Mutations in an antibody Fv designed against a phenylacetic acid degradation protein

The target is a phenylacetic acid degradation protein from Hyphomonadaceae, with the sequence: MTAMTARVRFDGRQEFANPAGYVQGGFLSAMLDDTMGMLAAVKMKGRAMPSTIDLHTTFVRPVRVGEIEVAARIRNVGRQIIFADAVLFDKRGKEAARSLASLAINPMKAPAK

The starting Fv, numbered sequentially along each of VH and VL, is: VH: QVQLKQSDAELVKPGASVKISCKASGYSFDDQVIHWVKQKPEQGLDWIGYINVSYGYIKYNEKFKDKVTLTADKSSSTASMHLNSLTSEDSAVYFCKRYEDDVGYWGQGTTLTVSS VL: DILMTQSHKFMSTSVGDRVSITCKASQDIDDDLAWYQQKPGRSPKVLIYSASKRHTGVPDRFTGSGSGTDFTLTISNVQSEDLTDYFCQQDYVLPQTFGVGTKLELK

This is the structural model for those sequences.
């Protein structure tokens, strides 16, 4: 059974925030990328190791420290490329960021890279 | 200026189901997200969950996941809470709530009475 | 779940006095705490958000303080309309959780 979506919870810790208590965009992008990458890996059932080719993140509102949730989905699976998108929600359920990504499909071999 | 108007009080029999609605009015730049809270005088307040109306994204308090179903109609800015298999423990005032920035604004409340 | 504790369910005071209502979180919630006032039969009204920021239209006699785990709502120069219920709410992590409330009564 191949998964098409995933939801992952993150802790927006103070170490990831600026002095005003807002989680820095780079860490938000990493959460989005990690979720899409994990979903792509599950979609491949261990037969391939996806690696991100590009990641486009749009930040629509700032994120305070605290609970963060990312919802990702597979958009398309090509021969060599997986396309995915994701949305990041703050602790009140509001969209704070979203991403588009493409991931290379690398055939599974005992640590190919 | 954001207002949340909830449906009228309900008196229902055990075992029935009920729908409580919450209509949001007023303009907001934020996503429409409606939170639900249960208040019983002796047991305090319990957060039930939220629905992000724009995305249909729902989060439940684990305590209520088998009791409550949240829905929304984006075109009317109306969120609804469906409670099933009602018992006297479900008798309470139910509020909807939304945030403008960091400030939570509450609806007027809907009293549910489950009486045999 | 984060437990929010208001140690006094009832507090007696007089008009003109200063009173402090406390709220303690079972873990660090930074400043993600709101204080609400609720009159009988009415919906809660926000007084303080982000631990210390007074909401528009709330009288200056209401002051919020604290961060981390220990929070205080202080009412200076108590008025008769202030003799009602106050509760805190954390919203650092889900589920949101609430203090059971403190009722201010006339001494």
């Amino acid at each position: 059974m191949t998964a098409m979506t995933a939801r992952v919870r993150f802790d927006g810790r103070q170490e990831f925030a600026n002095p005003a208590g807002y989680v820095q965009g780079g860490f938000l992008s990493a959460m989005l990328d990690d979720t899409m990458g994990m979903l792509a890996a599950v979609k491949m059932k261990g037969r391939a190791m996806p690696s991100t080719i590009d990641l486009h993140t749009t930040f629509v509102r700032p994120v305070r420290v605290g609970e963060i949730e990312v919802a990702a989905r597979i958009r398309n699976v090509g021969r060599q490329i997986i396309f995915a998108d994701a949305v990041l929600f703050d602790k009140r359920g509001k969209e704070a960021a979203r991403s588009l990504a493409s991931l290379a499909i690398n055939p599974m071999k005992a640590p190919a890279k | 200026q954001v207002q949340l108007k909830q449906s009228d009080a309900e008196l229902v029999k055990p075992g029935a189901s009920v729908k409580i609605s919450c209509k949001a009015s007023g303009y907001s730049f934020d996503d429409q997200v409606i939170h639900w809270v249960k208040q019983k005088p002796e047991q305090g307040l319990d957060w039930i969950g939220y629905i992000n109306v724009s995305y249909g994204y729902i989060k439940y308090n684990e305590k209520f996941k088998d009791k409550v179903t949240l829905t929304a109609d984006k075109s009317s800015s109306t969120a609804s809470m469906h409670l099933n298999s009602l018992t006297s423990e479900d008798s309470a005032v139910y509020f909807c709530k939304r945030y403008e920035d960091d400030v939570g604004y509450w609806g007027q409340g809907t009293t549910l009475t489950v009486s045999s | 779940d984060i437990l929010m504790t208001q140690s006094h369910k009832f507090m007696s005071t007089s008009v003109g006095d200063r009173v402090s209502i406390t709220c303690k979180a079972s873990q660090d919630i930074d400043d993600d705490l709101a204080w609400y006032q609720q009159k009988p039969g009415r919906s809660p009204k926000v007084l303080i958000y982000s631990a210390s920021k007074r909401h528009t239209g709330v009288p200056d006699r209401f002051t919020g303080s604290g961060s981390g785990t220990d929070f205080t709502l202080t009412i200076s120069n108590v008025q008769s309309e202030d003799l009602t219920d106050y509760f805190c709410q954390q919203d650092y992590v889900l589920p949101q959780t609430f203090g059971v409330g403190t009722k201010l009564e006339l001494k």

All structures and binding changes described here are computational predictions, with no laboratory measurement behind them.

The first step mutates V to Q at position 93 and L to N at position 94 of VL, in CDR-L3. V93 only grazes target E67, while L94 rests against it and hydrogen bonds to it through the backbone. Computed binding goes up, and this variant becomes the parent sequence. Q93 lies against E67, and N94 keeps the old contacts while adding hydrogen bonds to E67 and the backbone of target K91. VH D31 also loses a backbone hydrogen bond and a like-charge approach to target E95. Amides probably suit this charged surface better than aliphatic side chains, although the credit cannot be divided between them.

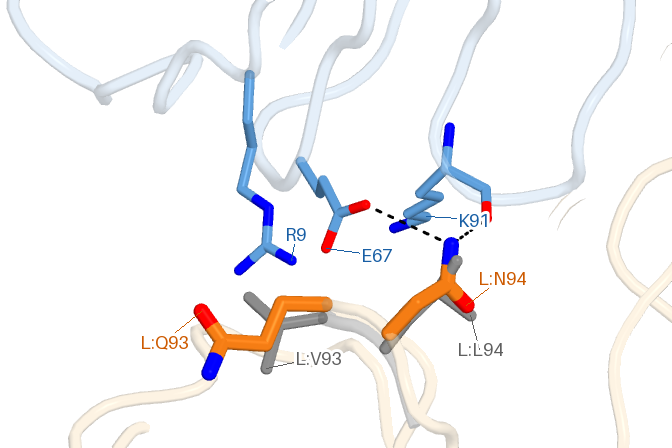
VL V93Q and L94N near target R9, E67 and K91, with old side chains in gray, new ones in orange and target residues in blue. Each close-up shows one of several predicted models, with close polar atoms joined by dashes; the text follows the consensus of the predictions, so the two can differ.

The second step mutates V to T at position 33 and H to L at position 35 of VH, in CDR-H1. V33 sits against target G93 and K94, and H35 touches target R92 and hydrogen bonds to its backbone. The variant is a far poorer predicted binder and is dropped. No reliable binding mode emerges. Leucine cannot make the histidine's hydrogen bond and threonine puts a hydroxyl into a nonpolar contact, so either could be responsible.

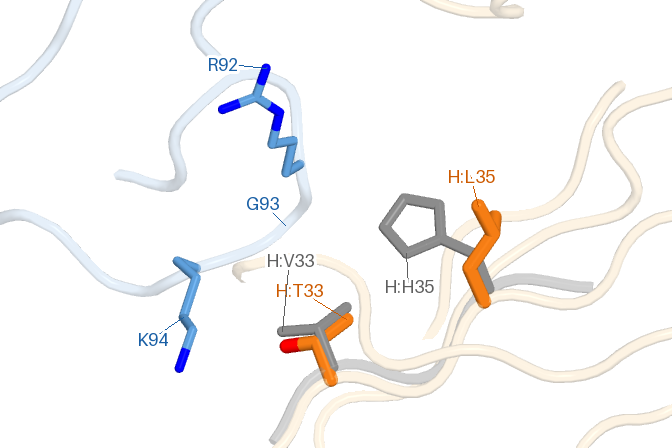
VH V33T and H35L, overlaid on the parent's pose, near target R92, G93 and K94.

Next, CDR-H3 of VH receives Y to E at position 99 and D to E at position 102. Y99 lies against target R92, and D102 forms a salt bridge with it. The result is inferior by the score and is not kept. E99 bridges to R92 and touches K94, but E102 has no stable contact. VH H35 loses its hold on R92 and VH Y57 its hydrogen bond to R7, although VL D32 gains a salt bridge with R64. The arrangement around R92 seems to matter more than added negative charge.

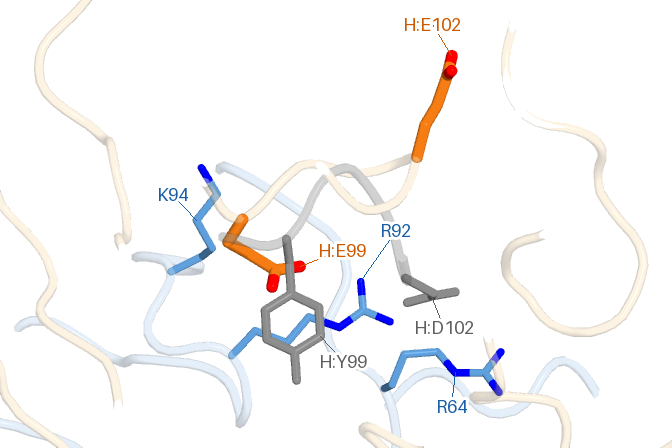
VH Y99E and D102E with target R64, R92 and K94.

The fourth step is Y to K at position 55 of VH, in CDR-H2, where the tyrosine covers target V87, F89 and E95 and hydrogen bonds to E95. Computed binding is essentially unchanged, so the parent sequence stands. K55 forms a salt bridge with E95 but approaches the positive R98, while VH D30 gains salt bridges with R61 and K94. These gains plausibly offset the repulsion and the lost aromatic packing.

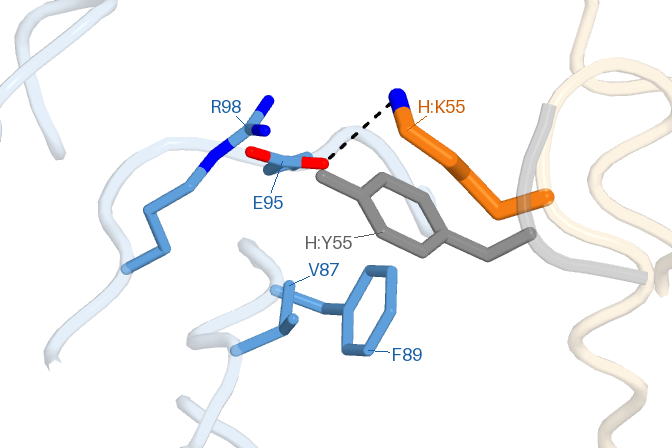
VH Y55K with target V87, F89, E95 and R98.

The fifth step pairs Y to S at position 50 with D to I at position 102, both in VH. Y50, in CDR-H2, presses against target R92 and G93, and D102 pairs with the charge of R92. Computed binding goes down sharply, and the variant is discarded. The complex can no longer be modelled with confidence. Removing both an aromatic wall and a countercharge probably leaves R92 poorly accommodated, but the two effects are not separated.

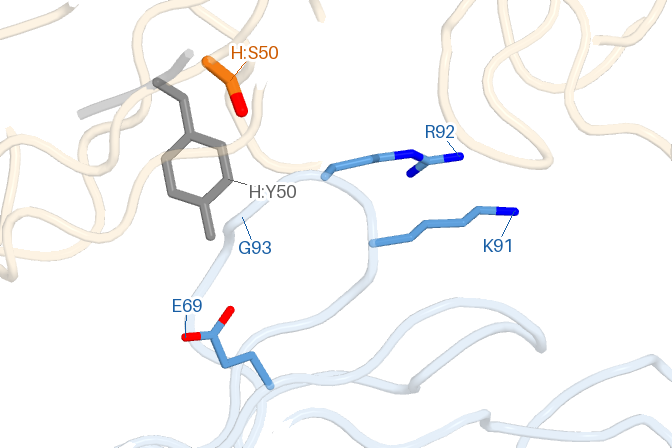
VH Y50S near target E69, K91, R92 and G93.

The sixth step is D to S at position 30 of VL, in CDR-L1. In the parent sequence, this aspartate lies against target V65. The variant is a better predicted binder and is carried forward. S30 makes only a glancing contact with V65, so no new interaction explains the gain. A small neutral residue may be easier to place between that valine and the acidic VL D31 and D32.

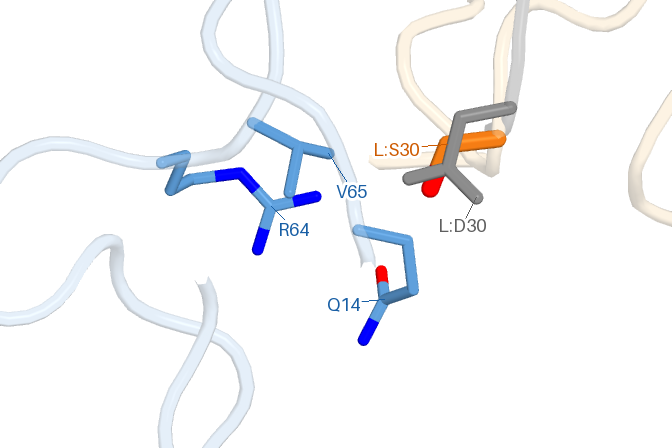
VL D30S near target Q14, R64 and V65.

The seventh step combines G to D at position 56 of VH with Y to H at position 92 of VL. G56 has no stable target contact, while Y92 rests on target V65 and G66 and makes a backbone-to-backbone hydrogen bond with E67. The pair is superior by the score, and both mutations enter the parent sequence. H92 reproduces the tyrosine's contacts and D56 stays clear of the target, leaving the gain unexplained and attributable to neither alone.

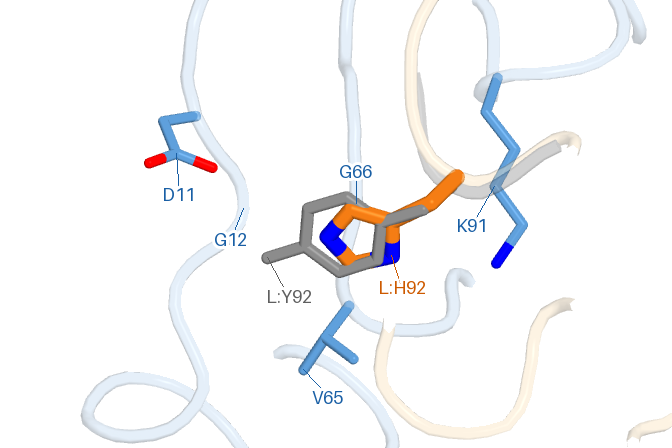
VL Y92H near target D11, G12, V65, G66 and K91.

The eighth step tests Y to K at position 55 of VH in this new background, where Y55 still contacts target V87, F89 and E95. The score hardly moves, and tyrosine is retained. K55 now lies along F89 and E95 and bridges to E95, again close to R98. Its long aliphatic stem may replace part of the ring's packing.

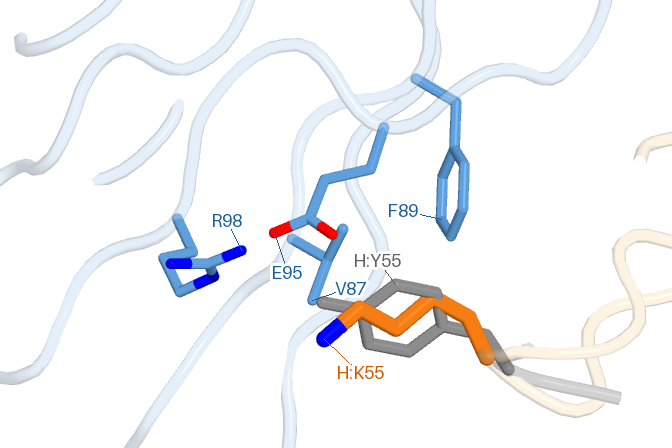
VH Y55K in the updated parent, with target V87, F89, E95 and R98.

In the ninth step, Y to K at position 55 of VH is joined by Q to L at position 32 of VH. Y55 occupies the same patch, and Q32, in CDR-H1, has no persistent target contact. The variant is a comparable predicted binder and is not adopted. L32 also stays off the target, K55 behaves as in the previous step, and VH D30 gains salt bridges with R61 and K94 to no evident benefit.

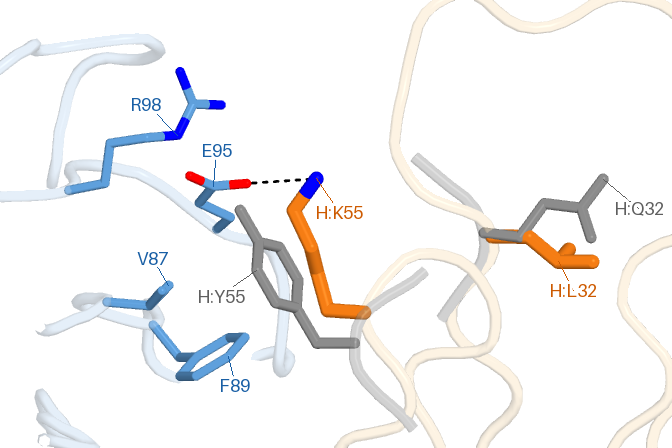
VH Q32L and Y55K, with target V87, F89, E95 and R98.

The tenth step couples Y to K at position 55 of VH with I to V at position 58 of VH. Y55 lies over target V87, F89 and E95, and the backbone of I58 hydrogen bonds to target R7. Computed binding stays about level, leaving the parent sequence in place. V58 keeps that bond, and K55 again appears to balance attraction to E95 against proximity to R98.

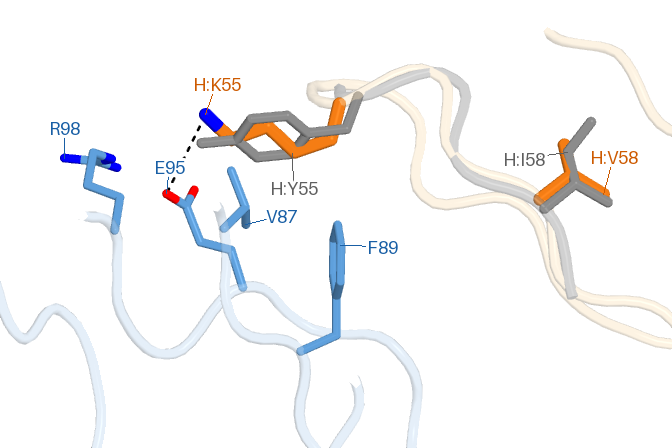
VH Y55K and I58V, with target V87, F89, E95 and R98.

The eleventh step isolates I to V at position 58 of VH, whose only contact is that bond to target R7. By the score the two sequences are equivalent, and isoleucine stays. The bond persists, as expected for an interaction made by the main chain.

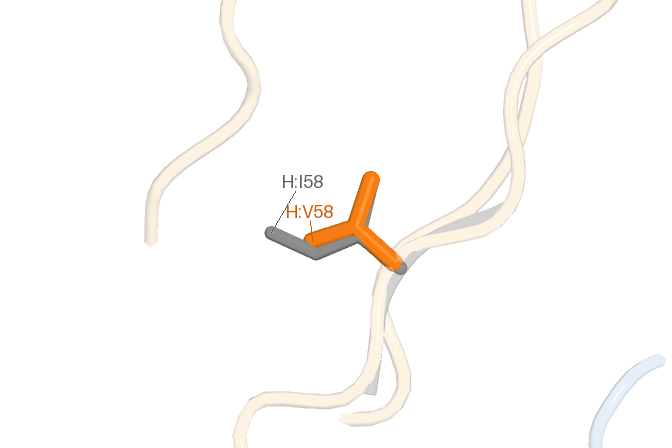
VH I58V, with no target residue near enough to be drawn.

The twelfth step combines F to Y at position 29 of VH with I to V at position 58 of VH. F29, in CDR-H1, makes no regular target contact, and I58 holds target R7 through its backbone. There is no appreciable change in computed binding, and neither mutation is kept. Y29 finds no partner and V58 preserves the bond, so the target probably meets much the same surface.

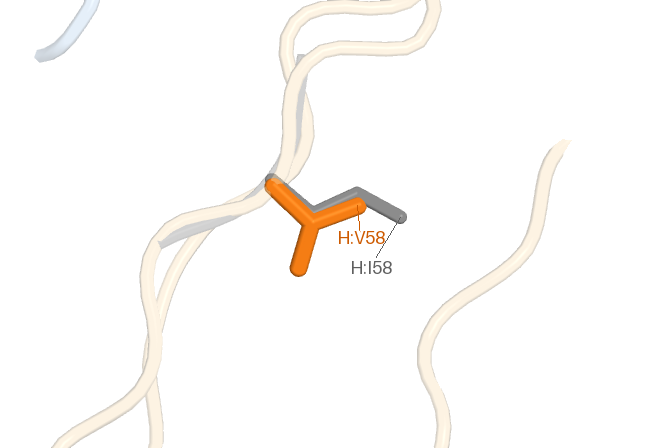
VH I58V in the variant that also carries F29Y, with no target residue near enough to be drawn.

The thirteenth step is N to Y at position 52 of VH, in CDR-H2, where the asparagine hydrogen bonds to the backbone of target G93. This variant is far inferior by the score and is set aside. Y52 contacts F89 and E95 and hydrogen bonds to E95, and VH D31 gains a salt bridge with K94, but the G93 bond is gone. A compact polar residue is probably needed here, and the ring may also crowd the patch that VH Y55 uses.

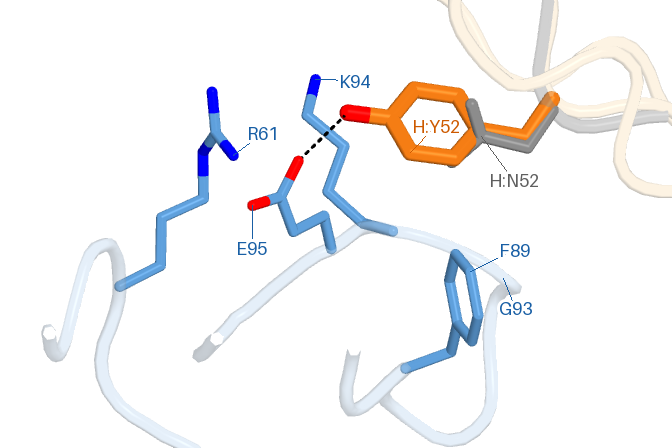
VH N52Y with target R61, F89, G93, K94 and E95.

The fourteenth step is V to I at position 53 of VH, a CDR-H2 residue without a lasting target contact. The variant is neither a better nor a poorer predicted binder, so valine remains. I53 does not engage the target either, which likely explains the indifference.

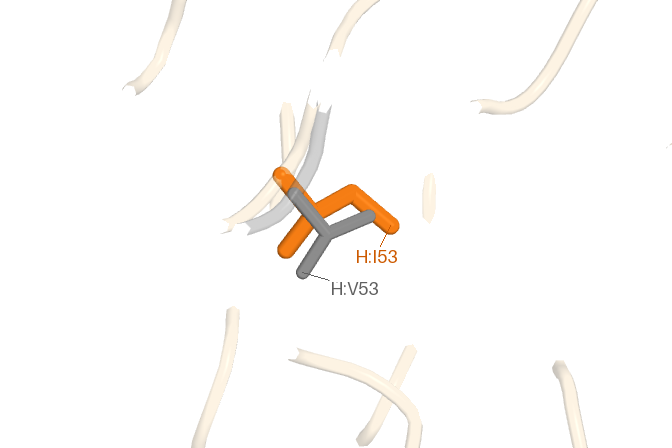
VH V53I, with no target residue near enough to be drawn.

The fifteenth step mutates Q to K at position 93 and N to L at position 94 of VL. In the current parent sequence, Q93 hydrogen bonds to target R9, and N94 to target E67 and the backbone of K91. Computed binding goes down, and the mutations are rejected. K93 trades R9 for a salt bridge with target D11. L94 keeps its packing and backbone bond to E67 but lacks the amide's hydrogen bonds, and VH K59 loses a salt bridge with E67. This agrees with the first step in suggesting a preference for the amide pair, again without separating the positions.

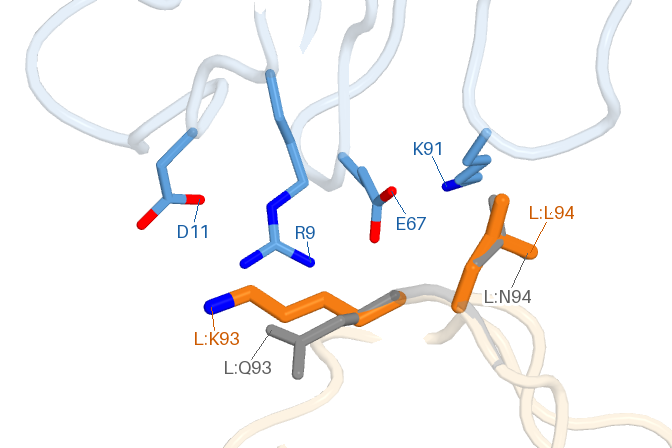
VL Q93K and N94L with target R9, D11, E67 and K91.

The best design overall is the one from the seventh step, carrying G56D in VH and D30S, Y92H, V93Q and L94N in VL. It is a far better predicted binder than the starting Fv, and its interface is modelled with confidence. Its sequence is: VH: QVQLKQSDAELVKPGASVKISCKASGYSFDDQVIHWVKQKPEQGLDWIGYINVSYDYIKYNEKFKDKVTLTADKSSSTASMHLNSLTSEDSAVYFCKRYEDDVGYWGQGTTLTVSS VL: DILMTQSHKFMSTSVGDRVSITCKASQDISDDLAWYQQKPGRSPKVLIYSASKRHTGVPDRFTGSGSGTDFTLTISNVQSEDLTDYFCQQDHQNPQTFGVGTKLELK

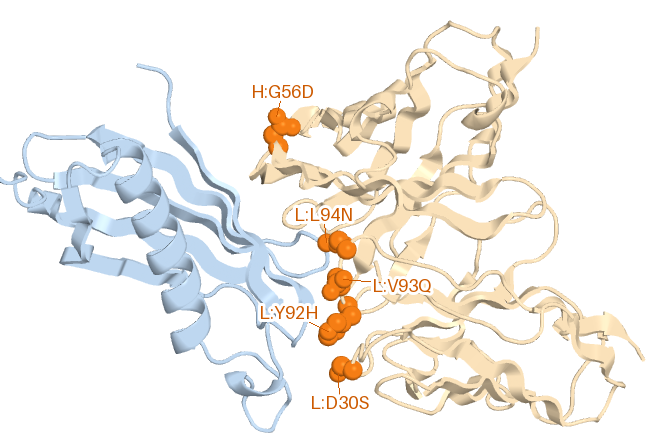
The final complex, with the target in pale blue, the Fv in pale orange and side chains that differ from the start as orange spheres.

The predictions favor a binder that closely encloses the target loop from K91 to E95. Target R92 is best served by aspartates at VH 102 and VL 91, with aromatic walls from VH Y50 and Y99. VH H35 and N52 supply hydrogen bonds to the loop's backbone, and VH V33 provides a small nonpolar contact. Nearby, the acidic VL D31, VL D32 and VH D31 meet target R64, K91 and R61, respectively.

Along the target's strands, the predictions favor amides at VL 93 and 94 facing R9 and E67, and the best design also uses VH K59 against E67 and E69 and VH Y57 over R7, E69, A71 and F89. Beside target V65, serine is preferred to aspartate at VL 30, and histidine fits at VL 92. Lysine at VH 55 and the substitutions tried at VH 29, 32, 53 and 58 are tolerated without predicted gain. The changes to avoid are a bulky ring at VH 52, loss of the CDR-L3 amide pair, and disruption of the residues around R92, even when a new salt bridge appears in exchange.